The binder covers a largely helical face of the transcription antitermination protein NusB, where exposed aromatic and aliphatic side chains lie among loops and charged residues. It is a 68-residue minibinder that lays two helices across this surface.

Target sequence: MNHLQDTTIKSPSPPFAGKRRARVLAVQCLYNIALTPENVKPANHIIADILAYGANASEELDQQYFLSLIKSAYSNISSLHKNLQKYLANGWKVGRLPEPIQAILVLAAYELIYNFEVPVRILINEYIEITKIFNHPGEAGFVNSILDKISKEFSREQ

Starting binder sequence: DEDEEIEKRLKFPREIIRYIAFSIVEELRKRGASEEEIEEVMKEFEEKVERRIKEWVEFIRERRRARR

Computed backbone of the complex, before any changes:
């Protein structure tokens, strides 16, 4: 148990640290689900275990935000993947992207489309920073380009 | 060095993969799976991971070439 706790991002940031941690944990959770055979460990068992791990690692974790985010994004994952496909260049399918990038894009798209309480620029910045956390700093521009396109399509309706 | 930069980008994803491997083995043992059954599942898992990492490397290389 303790040897896996160090994979969690430690951030003493003042406001919104609990939501930042929830988003990072949701990315880890979707990535885990993507690589785990369903007949070995179903998604709901993975979500429960990841929540327990995250809650033990940080008192600042916004557990309700994590659960709401991961459950909603996962239940819509096929639709979100299909929506994301529109913004990829020819030759790239969403399923060919690295699983951490897929997870980031799915969660960010979900929040951009459905979370009217957080300004679009804040959401995009959050997921750009999360992309950098997963050691993909060169991918931040790729993620930004896609999220920018999503926000333009949906921001006029907000 | 390009190869060193790519491995640096894979460090955290590989740590998560190790956690997933451990989680799969634990789940199988809880169900009473034999060591032979565990080896078979883990062989398939490792082969899948190897294929996916090769595609991740290709993605990173294509993104680097596109940036110029």
């Amino acid at each position: 148990m303790n040897h896996l706790q160090d994979t969690t991002i430690k951030s003493p940031s003042p406001p919104f640290a609990g939501k930042r941690r929830a988003r990072v944990l949701a990315v880890q959770c979707l990535y885990n689900i993507a690589l785990t055979p369903e007949n070995v460990k179903p998604a709901n068992h993975i979500i429960a275990d990841i929540l327990a791990y995250g809650a033990n690692a940080s008192e600042e974790l916004d557990q309700q935000y994590f659960l709401s985010l991961i459950k909603s994004a996962y239940s819509n994952i096929s639709s979100l993947h299909k929506n994301l496909q529109k913004y990829l260049a020819n030759g790239w399918k969403v399923g060919r992207l690295p699983e951490p990038i897929q997870a980031i894009l799915v969660l960010a798209a979900y929040e951009l489309i459905y979370n009217f309480e957080v300004p679009v620029r804040i959401l995009i910045n959050e997921y750009i920073e999360i992309t950098k956390i997963f050691n993909h700093p060169g991918e931040a521009g790729f993620v930004n380009s896609i999220l920018d396109k999503i926000s333009k399509e949906f921001s006029r309706e907000q | 060095d390009e190869d060193e930069e790519i491995e640096k980008r894979l460090k955290f994803p590989r740590e998560i993969i190790r956690y997933i491997a451990f989680s799969i083995v634990e789940e199988l043992r809880k169900r009473g799976a034999s060591e032979e059954e565990i080896e078979e599942v883990m062989k398939e898992f490792e082969e899948k991971v190897e294929r996916r990492i090769k595609e991740w490397v290709e993605f990173i290389r294509e993104r680097r070439r596109a940036r110029r």

Every structure and every effect on binding described here is computed, with nothing measured. Each round alters the working design, the best so far. Substitutions are always in the binder, and the residues they touch are the target's.

Round 1 makes R9S, F12K and I16L in the first helix. Arg9 forms a salt bridge with target Glu139, Phe12 rests on Phe134, and Ile16 meets Tyr31 and Phe134. Predicted affinity rises, and this becomes the working design. Ser9 lies against His136, Lys12 only grazes Ile133 and Phe134, and Leu16 keeps both aromatic partners while adding Leu4. Leucine may fit this patch better, though the three effects cannot be separated.

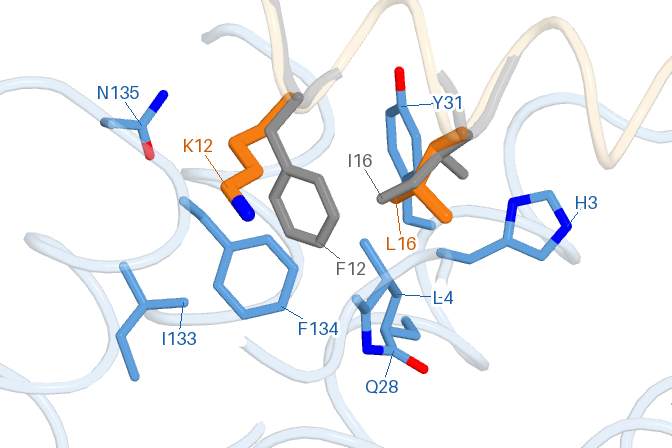
I16L and F12K near target Tyr31 and Phe134, with old side chains gray, new ones orange and target residues blue. These views use one predicted model apiece and draw its polar contacts as dashes; the text follows the consensus of the predictions, so the two can differ.

Round 2 tries E15Q, I20K, I24W and E55W. Binder Ile20 covers Tyr31, Asn32 and Leu35, and Ile24 meets Pro37 and Val40; Glu15 has no stable partner, and Glu55 brushes Arg96. The predicted effect is strongly negative, and the variant cannot be placed reliably. A charge and a bulky ring in largely nonpolar sites are plausible causes.

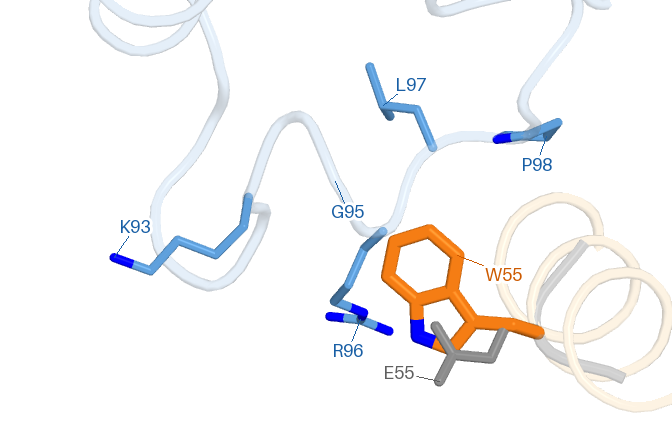
E55W near target Gly95 and Arg96, with the variant overlaid on the earlier pose.

Round 3 alters the second helix with E55N, W56T, I60V and R63N. Binder Trp56 spans Tyr31, Pro98, Glu99 and Pro100 and hydrogen-bonds to Glu99, while Arg63 leans on Phe142. Glu55 and Ile60 skim Arg96 and Glu139, respectively. The predicted effect is positive, and all four are carried forward. Asn55 settles against Arg96, Thr56 retains only Pro98, and Val60 and Asn63 make glancing contact. Binder Glu5 and Lys8 now reach His136. Smaller side chains may let the helices seat differently, but the contacts alone do not explain the gain.

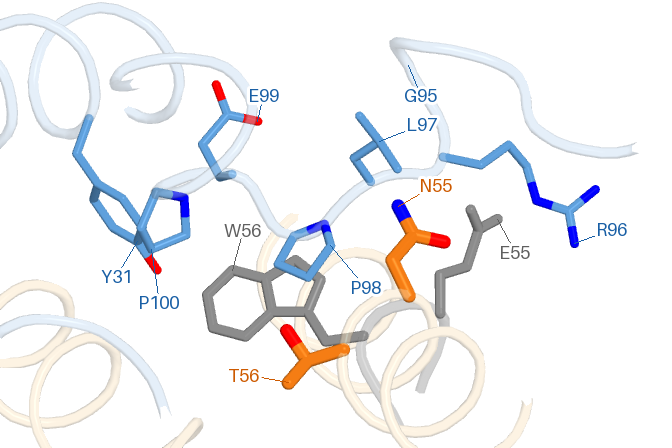
W56T and E55N beside target Arg96, Pro98 and Glu99.

Round 4 brings E5K, P13M, L16Y and K48D. In the working design, Glu5 touches His136 near the like-charged Glu139, Pro13 meets Tyr31, Leu16 meets Gln28 and Tyr31, and Lys48 lies along Leu35. Predicted affinity falls sharply, so the set is dropped. Tyr16 adds Leu4, but Met13 hardly reaches Tyr31 and Asp48 has no partner. Binder Ser9 also loses the hydrogen bonds it has made since round 3, which may outweigh any relief of repulsion at position 5.

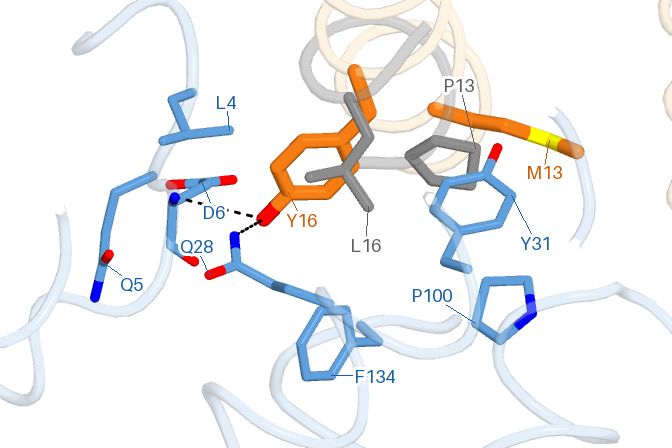
L16Y and P13M near target Leu4, Gln28 and Tyr31.

Round 5 combines S9V, T56M, V60I and E62A. Ser9 hydrogen-bonds to Glu139 and the His136 backbone, Thr56 touches Pro98, Val60 skims Glu139, and Glu62 rests on Trp92. The predicted effect is heavily negative. The other three positions keep their partners, but Val9 merely leans on His136. Valine has no hydroxyl, so the lost hydrogen bonds are a likely cost.

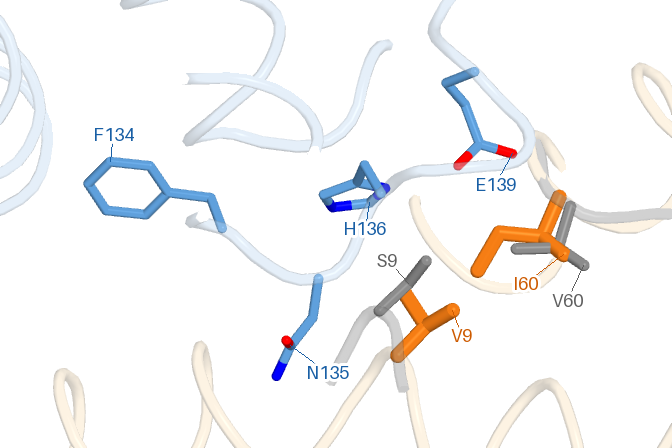
S9V and V60I near target His136 and Glu139.

In round 6 the substitutions are E5N, V41I and T56F, at positions that touch His136, graze Pro37 and Val40, and touch Pro98, respectively. Predicted affinity falls a long way. Asn5 nearly leaves His136, Ile41 has no lasting contact, and Phe56 finds only Pro98. Binder Pro13 loses Tyr31, perhaps because the added bulk disturbs how the helices sit.

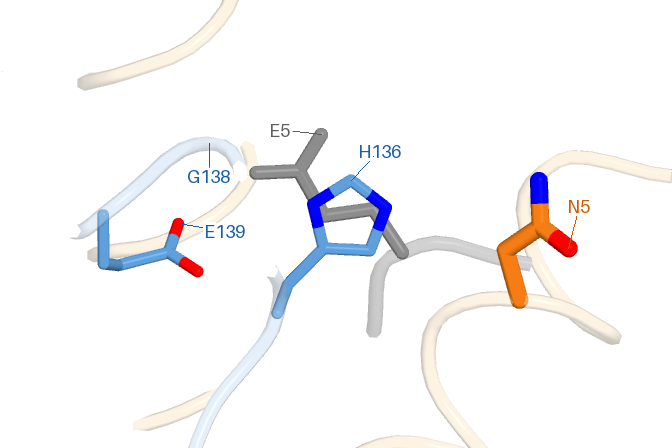
E5N beside target His136 and Glu139.

Round 7 introduces K8T, L16E and N55Q. Lys8 touches His136, Leu16 touches Gln28 and Tyr31, and Asn55 touches Arg96. Predicted affinity is essentially unchanged, and the working design stays. All those contacts survive, while Glu16 adds a hydrogen bond to Gln28 and Gln55 adds one to the Gly95 backbone. Such bonds may only repay the cost of shedding water.

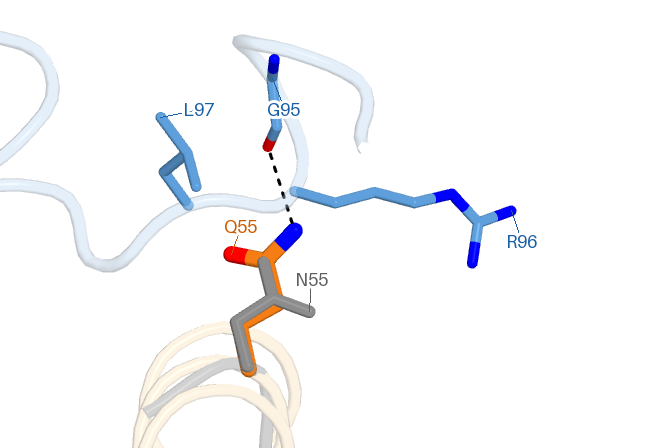
N55Q beside target Gly95 and Arg96.

Round 8 tests K12Y, F59Y and R67K. Lys12 now lies on Phe134, Phe59 nestles among Trp92, Leu97, Pro98, Ile101, Glu139 and Phe142, and Arg67 hydrogen-bonds to the Gly138 backbone. The predicted effect is steeply negative. Tyr12 gains a hydrogen bond to Gln28, but Tyr59 loses Ile101 and Lys67 lets go. A hydroxyl may suit the mostly hydrophobic pocket around position 59 poorly.

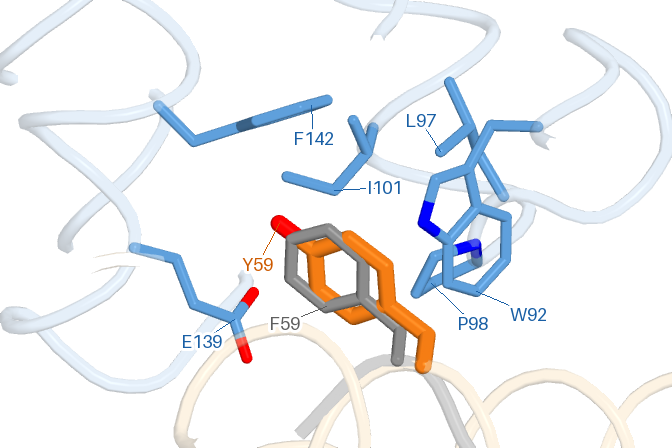
F59Y among target Trp92, Leu97, Ile101 and Phe142.

Round 9 makes E5Q, R52I and N63F. Glu5 sits at His136, Arg52 lies along Leu35 and forms a salt bridge with Glu99, and Asn63 brushes Gly138, Glu139 and Phe142. Predicted affinity falls markedly. Phe63 gains contact with Trp92, Gly138 and Phe142, but binder Arg67 loses Gly138. Ile52 touches both old partners without pairing charges, a probable part of the loss.

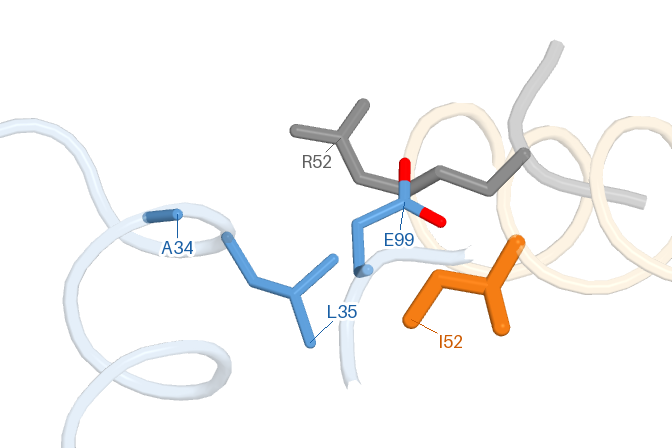
R52I between target Leu35 and Glu99.

Round 10 applies E5D, K12R and R52F, replacing side chains that meet His136, Phe134, and Leu35 and Glu99, respectively. The result is a large negative predicted effect. Asp5 hydrogen-bonds to His136 and Arg12 adds Ile133, while Phe52 lies over Glu99 and Pro100. The missing salt bridge may matter, as may binder Ile20 leaving Tyr31 and Leu35.

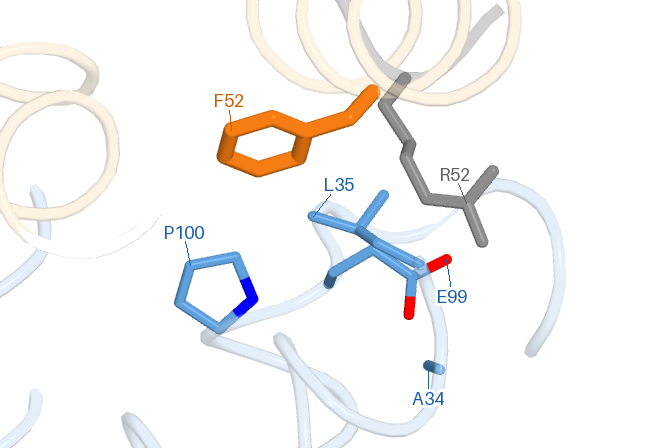
R52F near target Leu35, Glu99 and Pro100.

Round 11 carries E5R, K8N, N55G and F59Q. Glu5 and Lys8 both touch His136, Asn55 touches Arg96, and Phe59 fills the pocket beside Trp92. Predicted affinity falls substantially, and the binder takes a different pose. Gln59 just reaches Arg96, and the other three have no stable contacts. Losing the ring probably removes an anchor, and glycine may also weaken the helix.

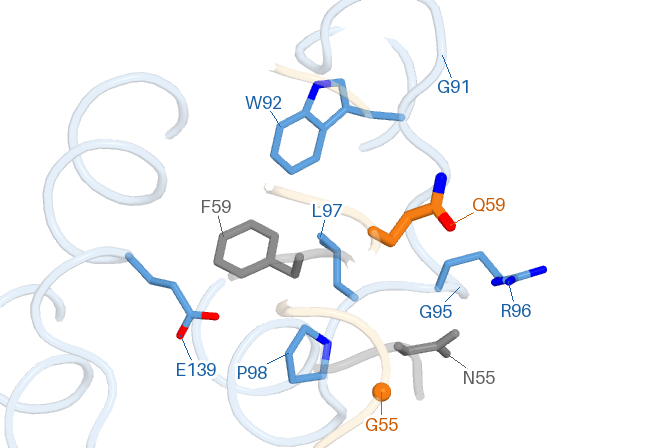
F59Q and N55G near target Trp92, Arg96 and Pro98.

Round 12 pairs I20L and R52S with E58Q and E62V. Ile20 covers Tyr31, Asn32 and Leu35, Arg52 and Glu58 form salt bridges with Glu99 and Arg96, and Glu62 meets Trp92. The predicted effect is strongly negative. Val62 keeps Trp92 and Ser52 hydrogen-bonds to Glu99, but both salt bridges are gone. Leu20 retains only Asn32, suggesting that shape matters there as well as hydrophobicity.

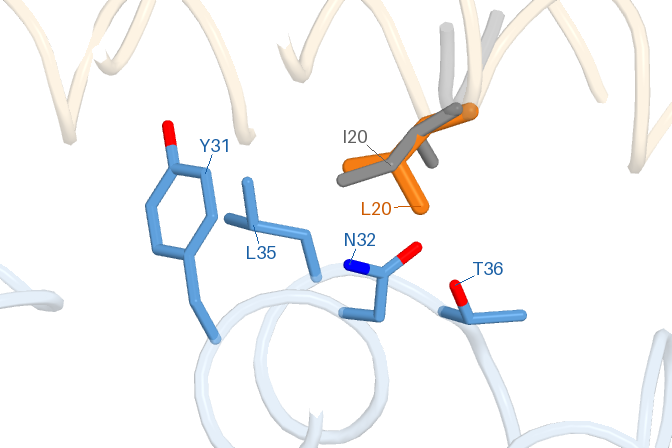
I20L near target Tyr31, Asn32 and Leu35.

Round 13 tries E5K, E27I and R31Q. Glu5 meets His136, Glu27 meets Val40, and Arg31 hydrogen-bonds to the backbone of Asn39 and Val40. Predicted affinity falls severely, with no trustworthy binding position emerging. The shorter glutamine may fail to reach that target loop, though there are no contacts to confirm this.

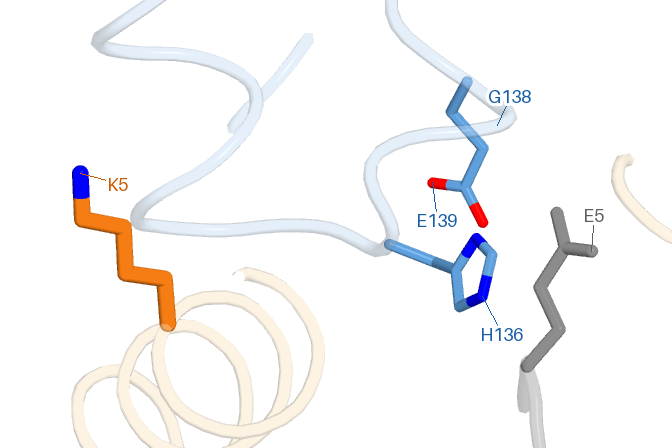
E5K near target His136 and Glu139, with the variant superposed on the earlier pose.

Round 14 uses L28R, R52I and E58H. Leu28 rests on Val40, and Arg52 and Glu58 pair with Glu99 and Arg96. Here the predicted effect is sharply negative, and the pose shifts. Arg28 hydrogen-bonds to the Val40 backbone, Ile52 touches Leu35 and Glu99, and His58 only skims Arg96. Without its salt bridges, the second helix may be held less precisely.

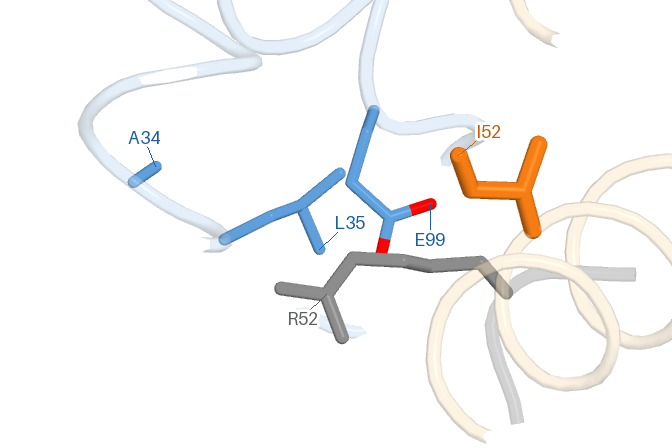
R52I beside target Ala34, Leu35 and Glu99.

Round 15 makes I20Q, R52N and E62I. Ile20 lies over Tyr31, Asn32 and Leu35, Arg52 spans Leu35 and Glu99, and Glu62 meets Trp92. Predicted affinity falls far below that of the working design. Ile62 keeps Trp92, Gln20 touches Asn32 and hydrogen-bonds to Thr36, and Asn52 touches only Glu99. Both amides leave Leu35, likely a poor trade for nonpolar contact.

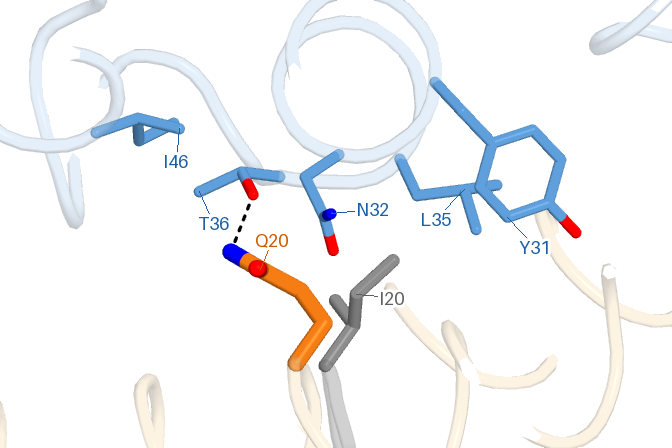
I20Q near target Asn32, Leu35 and Thr36.

Round 16 brings E5N, S23Q, T56Y and E58V. Glu5 touches His136, Ser23 hydrogen-bonds to Lys41, Thr56 touches Pro98, and Glu58 pairs with Arg96. A large negative effect is predicted. Gln23 and Val58 lose those polar interactions. Tyr56 gains a hydrogen bond to Asn135, but binder Pro13 loses Tyr31 and Phe59 loses Ile101, again hinting that bulk at position 56 interferes with seating.

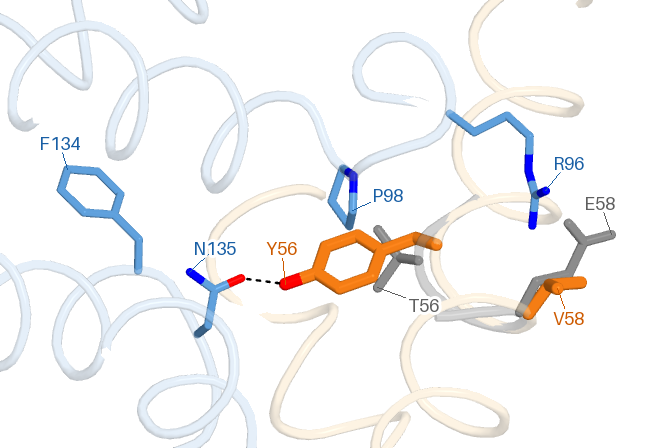
T56Y and E58V near target Arg96, Pro98 and Asn135.

Round 17 tests E5M, L16R and I24E. Glu5 meets His136, Leu16 meets Gln28 and Tyr31, and Ile24 now meets Thr36 and Pro37. Predicted affinity falls steeply, and the binder's placement is unresolved. Position 16 accepts glutamate in round 7, so suspicion falls on arginine's length or positive charge, or on an acid against Pro37.

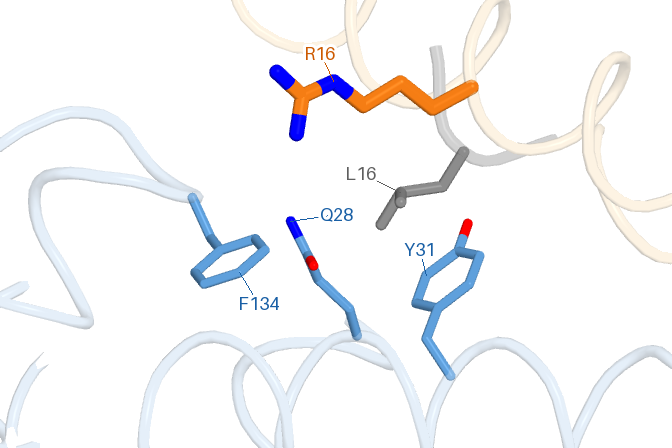
L16R near target Gln28, Tyr31 and Phe134, with the variant overlaid on the earlier pose.

Round 18 combines S23E, R52K, V60L and R67V. Ser23 and Arg67 hydrogen-bond to Lys41 and the Gly138 backbone, Arg52 spans Leu35 and Glu99, and Val60 skims Glu139. The predicted effect is heavily negative. Lys52 preserves the salt bridge and Leu60 presses on Glu139, but Glu23 and Val67 lose their partners, and binder Ser9 loses its bond to His136. A positive charge at position 52 thus appears insufficient by itself.

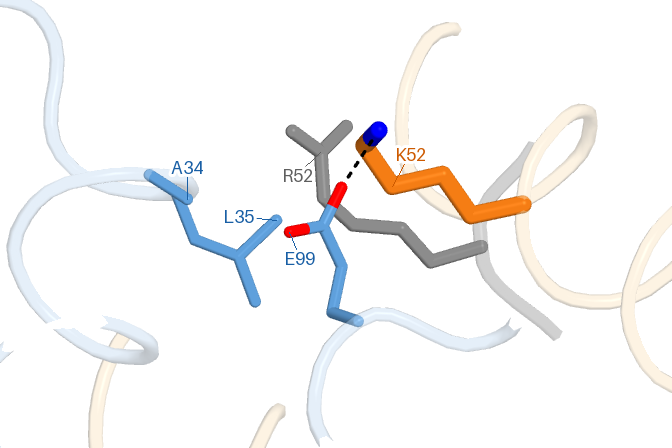
R52K between target Leu35 and Glu99.

The best design overall is the one from round 3, carrying R9S, F12K, I16L, E55N, W56T, I60V and R63N. Its modelled interface is confident, and its predicted affinity is far above the start's.

Final binder sequence: DEDEEIEKSLKKPRELIRYIAFSIVEELRKRGASEEEIEEVMKEFEEKVERRIKNTVEFVRENRRARR

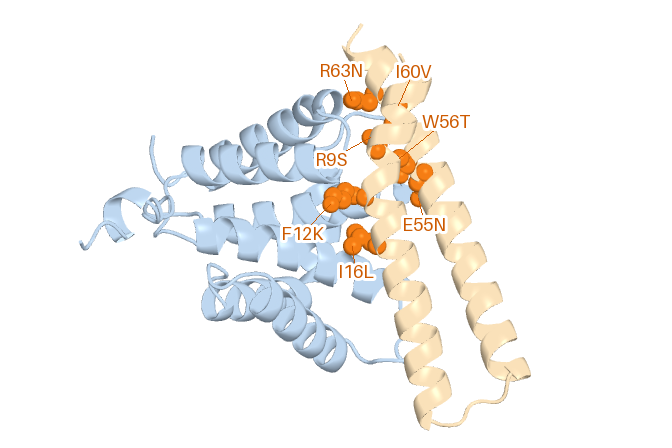
The final complex, with the target pale blue, the binder pale orange and side chains that differ from the start as orange spheres.

Because substitutions always come in groups, each preference is an inference. The predictions favor a hydrophobic anchor on each binder helix: Ile20 over target Tyr31, Asn32 and Leu35, supported by Ile24 at Pro37, and Phe59 in the pocket of Trp92, Leu97, Pro98, Ile101 and Phe142. Around these, they favor salt bridges from binder Arg52 to Glu99 and Glu58 to Arg96, small hydrogen-bonding serines at 9 and 23, and arginines at 31 and 67 that reach the target backbone. Position 56 does best with a compact threonine, while 8, 16 and 55 show some latitude. The predictions disfavor polar or reshaped anchors, bulk at 56, and giving up those polar links for extra packing. Even binder Glu5, despite its like-charged neighbor Glu139, is best left in place, as every variant replacing it has much lower predicted affinity.